The starting design is an 86-residue helical minibinder directed against an ACT domain-containing protein from Actinomycetes. It lays its fourth helix across helices and loops of the target, with its third and fifth helices adding flanking contacts. Nothing here has been assayed: every structure and every effect on binding is a model's prediction.

Target sequence: MGAAFHRVEVSVSDPGEMRSLREHLRRVPGVEVTQIPGTPADGELGVWDVLQVVAAGSGALAVAARSLPAFIRSRRSNVSVTVETTNRTVTITVDNVDDAMPIVEKALDA

Starting binder sequence: SNELVDEVIDLISEFYPEEMGNEEIREELRDNIEEAREEYDDPLLFVINVMGHIDNVFEYYLGEIYYDDEKVEALMEKIREAAEAN

Backbone model:
Amino acid sequence: MGAAFHRVEVSVSDPGEMRSLREHLRRVPGVEVTQIPGTPADGELGVWDVLQVVAAGSGALAVAARSLPAFIRSRRSNVSVTVETTNRTVTITVDNVDDAMPIVEKALDA
Amino acid sequence: SNELVDEVIDLISEFYPEEMGNEEIREELRDNIEEAREEYDDPLLFVINVMGHIDNVFEYYLGEIYYDDEKVEALMEKIREAAEAN
Repeated sequence: MGAAFHRVEVSVSDPGEMRSLREHLRRVPGVEVTQIPGTPADGELGVWDVLQVVAAGSGALAVAARSLPAFIRSRRSNVSVTVETTNRTVTITVDNVDDAMPIVEKALDA
Repeated sequence: SNELVDEVIDLISEFYPEEMGNEEIREELRDNIEEAREEYDDPLLFVINVMGHIDNVFEYYLGEIYYDDEKVEALMEKIREAAEAN
């Protein structure tokens, strides 16, 4: 298999939820998840780790993205999840799912 | 729909019998699965959401949970099959 054609970076607003988010994404069939140390080059603010999500097919990333509202709703605290693609960064919250998800899904098709 | 929720609870109990002996866990998971059923018609998204609820509820009531990847995969497959049959 060549290098992944389909990848996104995903992070969560609360660092204490990173393990839970990683395990959530790992349960999606067809993706591989790697936790990557944050780098200040593109993320001006920090050292936040991100989860690199890689799939051989675009369908698996779409499933992963569609599952993110379920993750957010399952948490006892308010969390948001940020999805970063090549040209787009979208933050998903319980309040904006209907507006955010079409944007995320379109970005994954690009 | 109650039949699917009952079947999912039974499947979780098969794989996590000690954890599911806790009535608060069972009751909360039952409520969560009913909600997931209402939200997700897609069986794959349904099972992913259910697994998220299991993780959340087990962590809240029991603390540390060690995941056996093979066991998790087997449970997910069975729940997905149950959802597809309904």

The binder's L44, L45 and I48 meet a patch formed by target V28, P29, V63, R66 and S67. Further along the helix, N49, H53 and N56 face target A70 and S74, while acidic binder residues pair with the surrounding target arginines. Each design below makes one edit to the working design, the best so far, and is compared with it. An edit is carried forward only where stated.

## Design 1: G52A

Engineered into the starting design, G52A is predicted to tighten binding greatly. Glycine in the fourth helix only grazes target R27, S74 and R75, and alanine lies just as lightly against H24, R27, A70 and S74, while binder D55 and E59 lose their salt bridges to target R19. These contacts hardly explain the gain, but the methyl group may steady the helix and fill a small gap. The edit is carried forward.

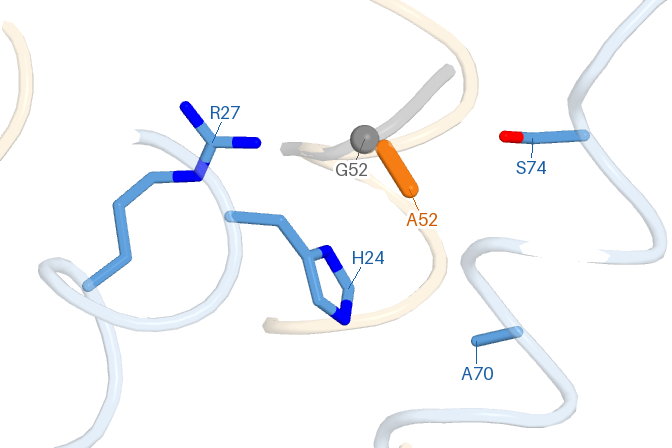
G52A, with the old residue in gray, the new in orange, and target H24, R27, A70 and S74 in blue. These views use one predicted model apiece and draw its polar contacts as dashes; the text goes by what most predictions agree on, which may be fewer bonds.

## Design 2: M76Q

With M76Q, the binder is predicted to hold the target less firmly. Methionine in the fifth helix rests against target R27, whereas glutamine hydrogen-bonds to that residue's backbone. Although binder V72 also gains contact with R27, a polar amide seems a poor exchange for methionine's nonpolar surface.

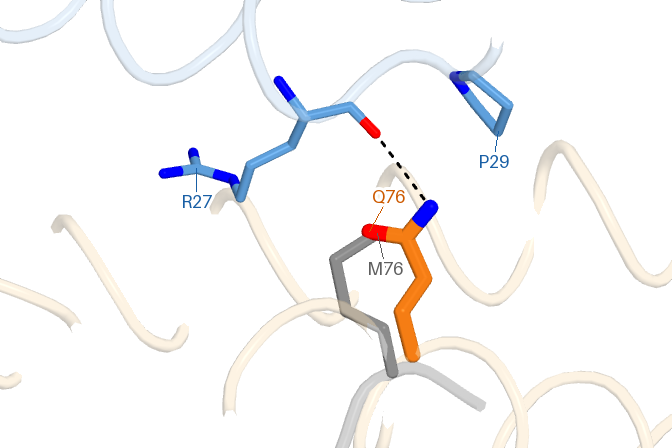
M76Q beside target R27 and P29.

## Design 3: L45V

Were the binder to take on L45V, the expected result would be a large loss of binding. Both side chains lie against target R66, and binder Y40, D42 and I48 even gain interactions with target R73, R66 and S67, respectively. The contacts leave the loss unexplained, though valine's shorter, β-branched side chain may suit the fourth helix poorly.

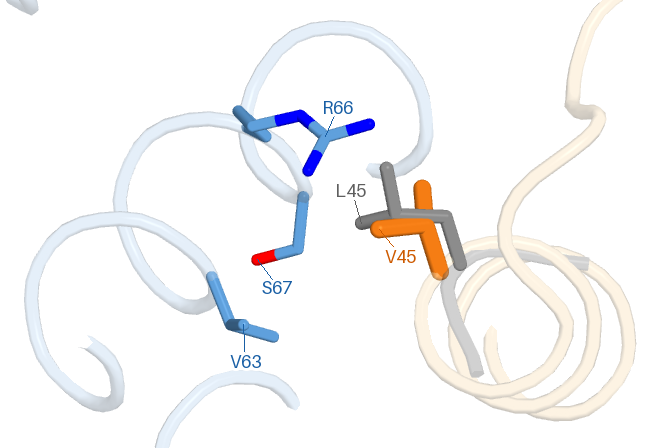
L45V with target V63, R66 and S67.

## Design 4: E59A

If E59A is introduced, the target is predicted to find the binder a much looser partner. Glutamate, late in the fourth helix, forms a salt bridge with target R75, while alanine makes no lasting contact. Binder D55 takes up the pairing and A52 gains a backbone hydrogen bond to R75, but these apparently cannot replace the glutamate.

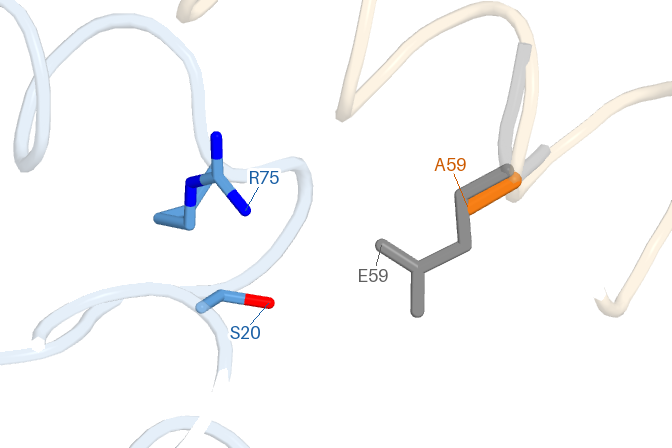
E59A near target S20 and R75.

## Design 5: L44W

In the working design, L44W sharply loosens predicted binding. Leucine, early in the fourth helix, spans target P29 and V63, whereas tryptophan retains only P29. The indole ring may be too bulky to settle into this nonpolar patch.

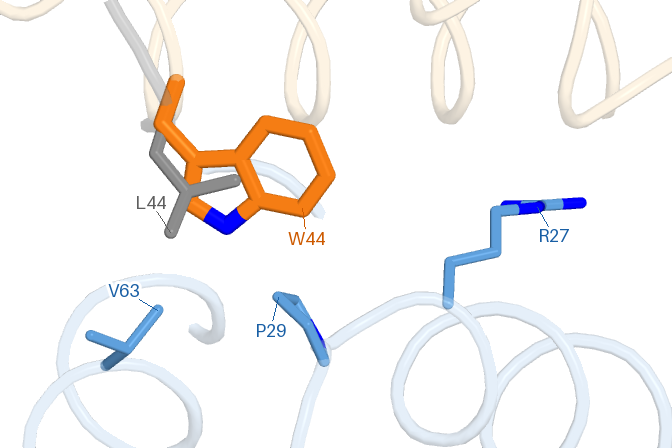
L44W with target R27, P29 and V63.

## Design 6: I48L

With I48L, the modelled binder holds the target more firmly. Isoleucine in the fourth helix contacts target V28, and leucine keeps that contact while extending to R27 and S67. Moving the branch point outward probably lets the same nonpolar volume fit the surface more closely. I48L joins G52A in the working design.

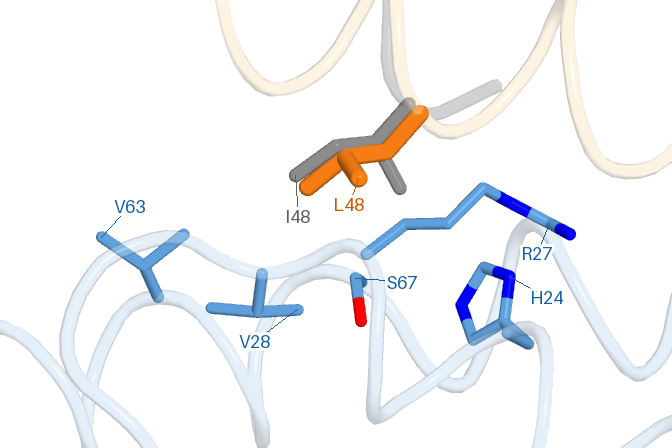
I48L among target H24, R27, V28, V63 and S67.

## Design 7: Y66L

Were the binder to adopt Y66L, predicted binding would be essentially unchanged. Neither tyrosine nor leucine engages the target consistently from this loop position, which suggests that the aromatic ring adds little to the interface.

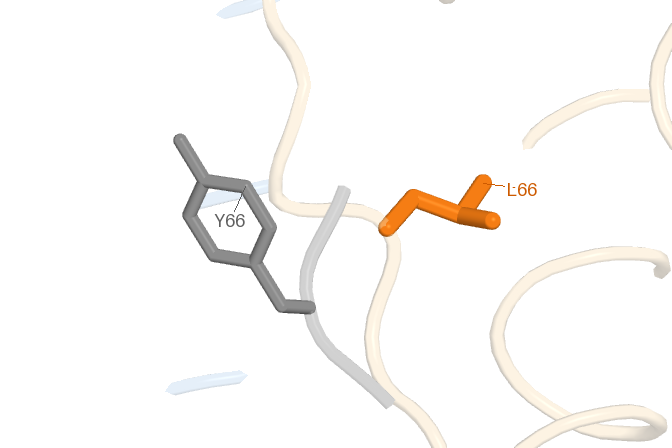
Y66L, with the old binder laid onto the new pose and no target residue close enough to draw.

## Design 8: Y61F

If Y61F is engineered in, the binder is expected to remain an equivalent partner. Either ring merely brushes target R76 from the fourth helix, so the tyrosine hydroxyl appears dispensable.

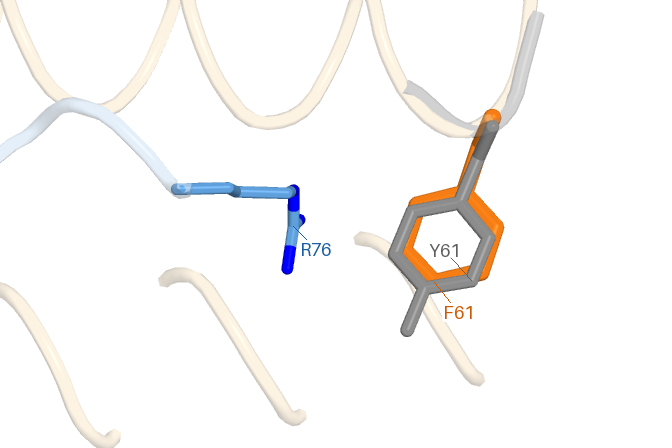
Y61F beside target R76.

## Design 9: A52L

Introduced into the working design, A52L is predicted to weaken binding severely. Leucine presses against target H24, A70, F71 and S74, which alanine only skims. Meanwhile, binder L48 loses target S67, N56 no longer rests against S74, and E59 loses its salt bridge to R75. The larger side chain probably props the helix away from the target, at a site with room for little more than a methyl group.

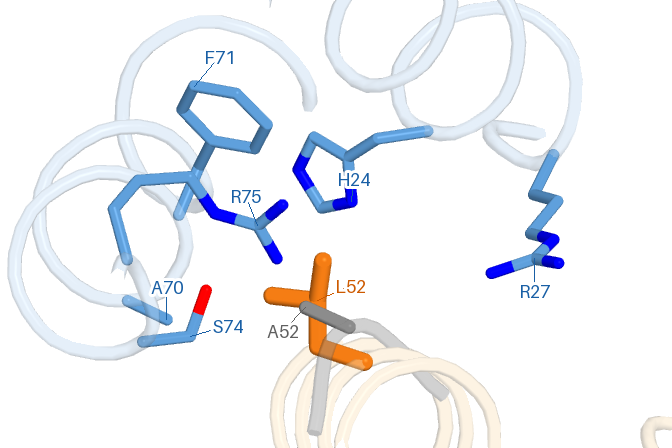
A52L among target H24, R27, A70, F71, S74 and R75.

## Design 10: M76W

With M76W, the binder's computed hold is far weaker. Tryptophan keeps methionine's contact with target R27 and adds P29, and binder Y67 reaches target R19 and E23. However, the salt bridge from binder D69 to target R26 disappears, suggesting that accommodating the ring displaces the fifth helix.

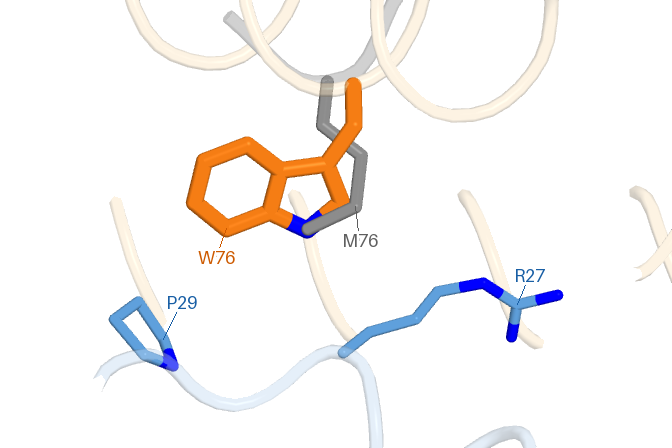
M76W beside target R27 and P29.

## Design 11: L45F

Should the binder take on L45F, no appreciable change in binding is predicted. Phenylalanine extends leucine's contact with target R66 to V63 and S67, but binder L48 loses S67, so the changes may cancel. Unlike valine, both tolerated residues are long and unbranched at the β-carbon.

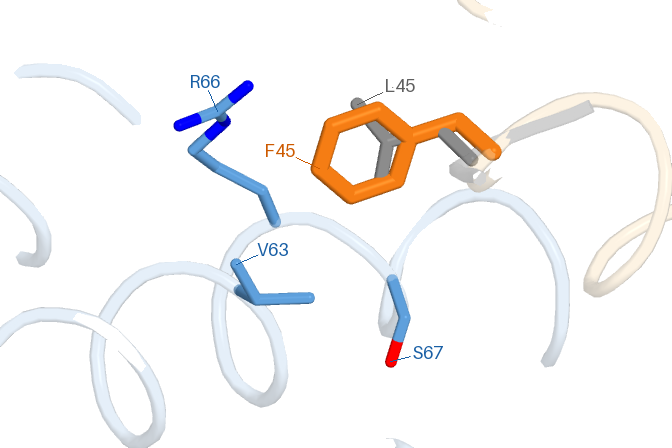
L45F with target V63, R66 and S67.

## Design 12: D55E

If D55E is made, the target is expected to find the binder a looser partner. Aspartate in the fourth helix pairs with target R19. Glutamate keeps that bridge, adds another to R27, and lies against S20, to which it hydrogen-bonds. The richer contacts do not explain the loss, although ordering a longer, more flexible side chain may carry a cost.

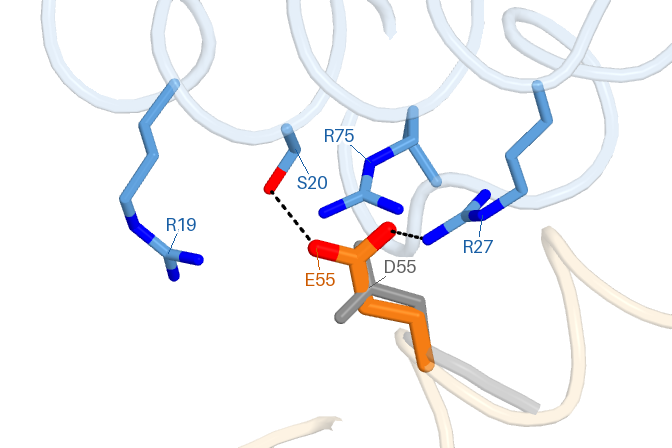
D55E with target R19, S20, R27 and R75.

## Design 13: Y60D

Engineered into the working design, Y60D greatly loosens modelled binding. Tyrosine in the fourth helix lies against target R76. Aspartate maintains contact and adds a salt bridge, but the bridges from binder E59 to target R75 and from binder D69 to target R26 are lost. A broad ring against the arginine may seat the binder better than an opposite charge does.

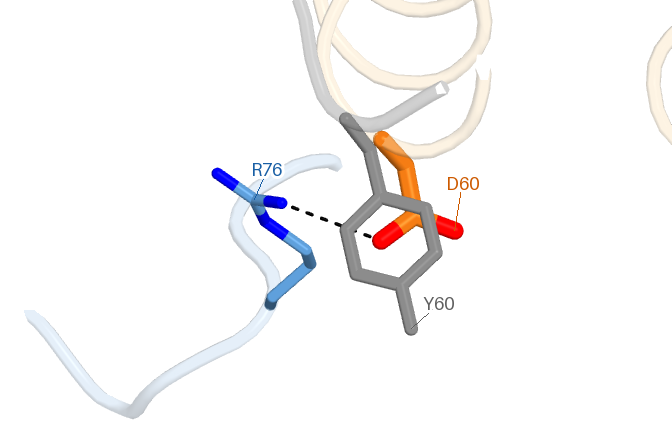
Y60D beside target R76.

## Design 14: Y60Q

With Y60Q, the binder is predicted to hold the target far less firmly. Its placement is too uncertain to say what replaces tyrosine's contact with target R76. Because a neutral substitute also fares badly, loss of the ring is a likelier common cause than aspartate's charge.

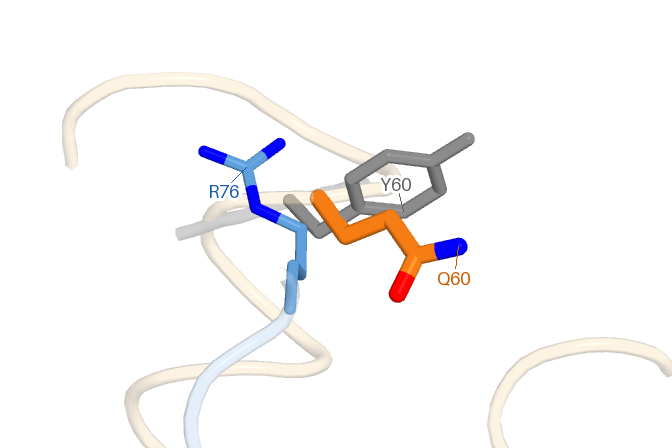
Y60Q with target R76.

## Design 15: N49S

Were the binder to take on N49S, the predicted result would be improved binding. Asparagine in the fourth helix sits against target A70, which serine scarcely reaches, and binder V72 gains contact with target R27. A smaller residue may relieve crowding and let the binder settle. N49S is carried forward with G52A and I48L.

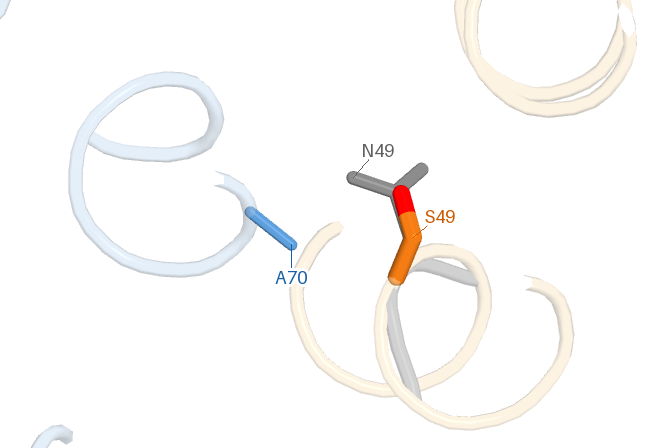
N49S beside target A70.

## Design 16: L44V

If L44V is introduced, the binder is computed to be much the same partner. Valine keeps leucine's contact with target P29 and gives up V63. Tryptophan also loses V63, so its penalty more plausibly reflects bulk than that missing contact.

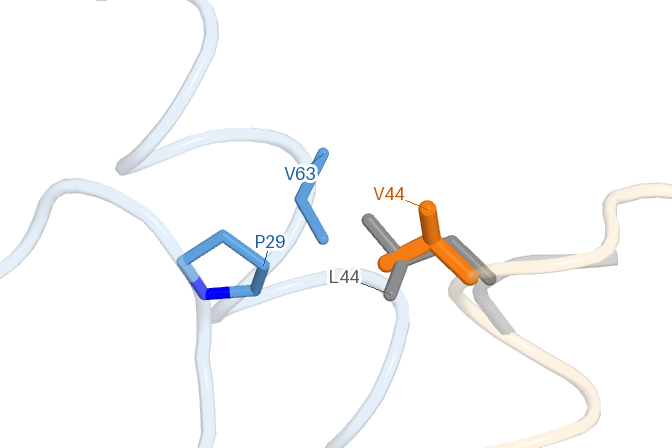
L44V with target P29 and V63.

## Design 17: Y40T

Placed in the working design, Y40T roughly preserves predicted binding. The loop tyrosine covers target A70 and hydrogen-bonds to its backbone. Threonine has no persistent contact, and binder V72 also parts from target R27, so these interactions appear to contribute little.

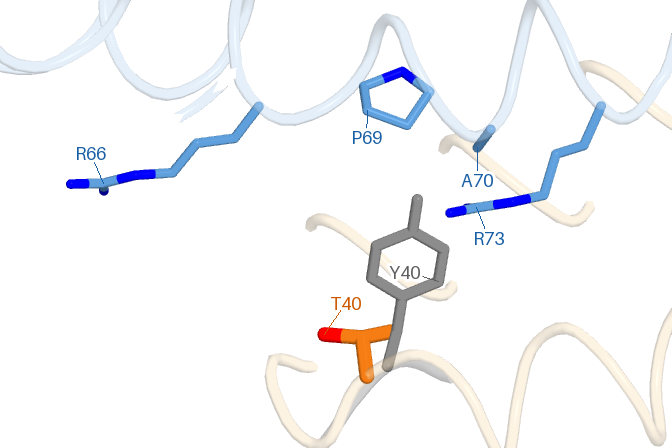
Y40T with target R66, P69, A70 and R73.

## Design 18: E39D

With E39D, the binder is expected to hold the target about as firmly. Glutamate in the third helix lies along target R73 and forms a salt bridge with it, whereas the shorter aspartate makes only glancing contact. Competition from water may make this bridge worth little.

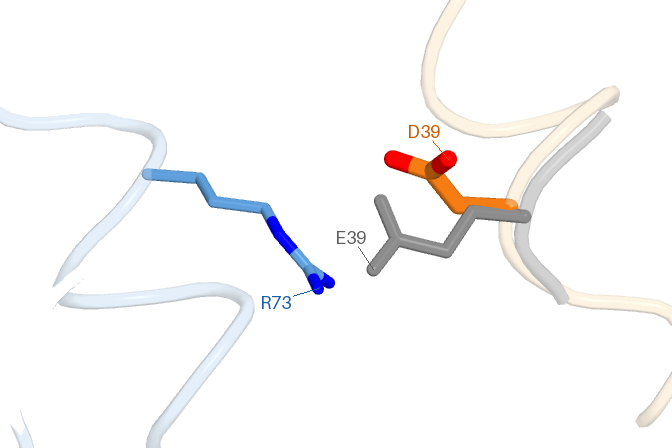
E39D beside target R73.

## Design 19: N56T

Were the binder to adopt N56T, computed binding would stay about the same. Threonine in the fourth helix preserves asparagine's contact with target S74 and the hydrogen bond to its backbone. It adds hydrogen bonds to S74 and R75 and leans against R75 and R76, gains perhaps offset by its poor fit to helical geometry.

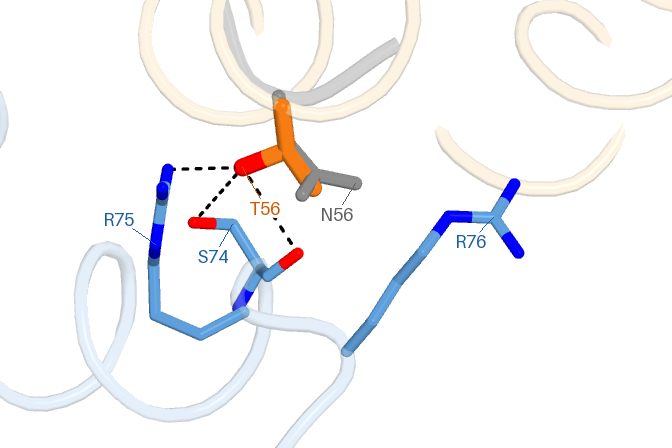
N56T with target S74, R75 and R76.

## The resulting design and the target's preferences

The best design overall is design 15, which combines G52A, I48L and N49S. It is predicted to bind far better than the starting design, and its interface is modelled with confidence.

Final binder sequence: SNELVDEVIDLISEFYPEEMGNEEIREELRDNIEEAREEYDDPLLFVLSVMAHIDNVFEYYLGEIYYDDEKVEALMEKIREAAEAN

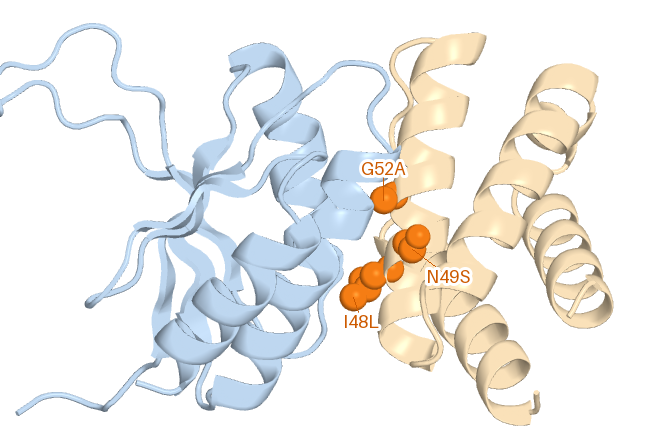
The final complex, with the target in pale blue, the binder in pale orange and the side chains that differ from the start as orange spheres.

The predictions favor a binder whose fourth helix carries the interface and presents small residues toward target A70 and its neighbors: serine at 49 and, above all, alanine at 52 in place of glycine or leucine. The adjoining patch calls for nonpolar side chains, with leucine at binder position 48, leucine or phenylalanine at 45, and leucine or valine at 44. Against the target's arginines, the predictions favor keeping binder D55 at R19, E59 at R75, Y60 at R76 and M76 at R27. Binder positions 39, 40, 56, 61 and 66 each tolerate the one substitute tried.

The same predictions argue against tryptophan at binder positions 44 and 76, valine at 45, glutamine at 76, a longer acid at 55, and removal of either the charge at 59 or the ring at 60. Added contacts are a poor guide on this surface, where predicted binding benefits most from modest changes in side-chain size and shape.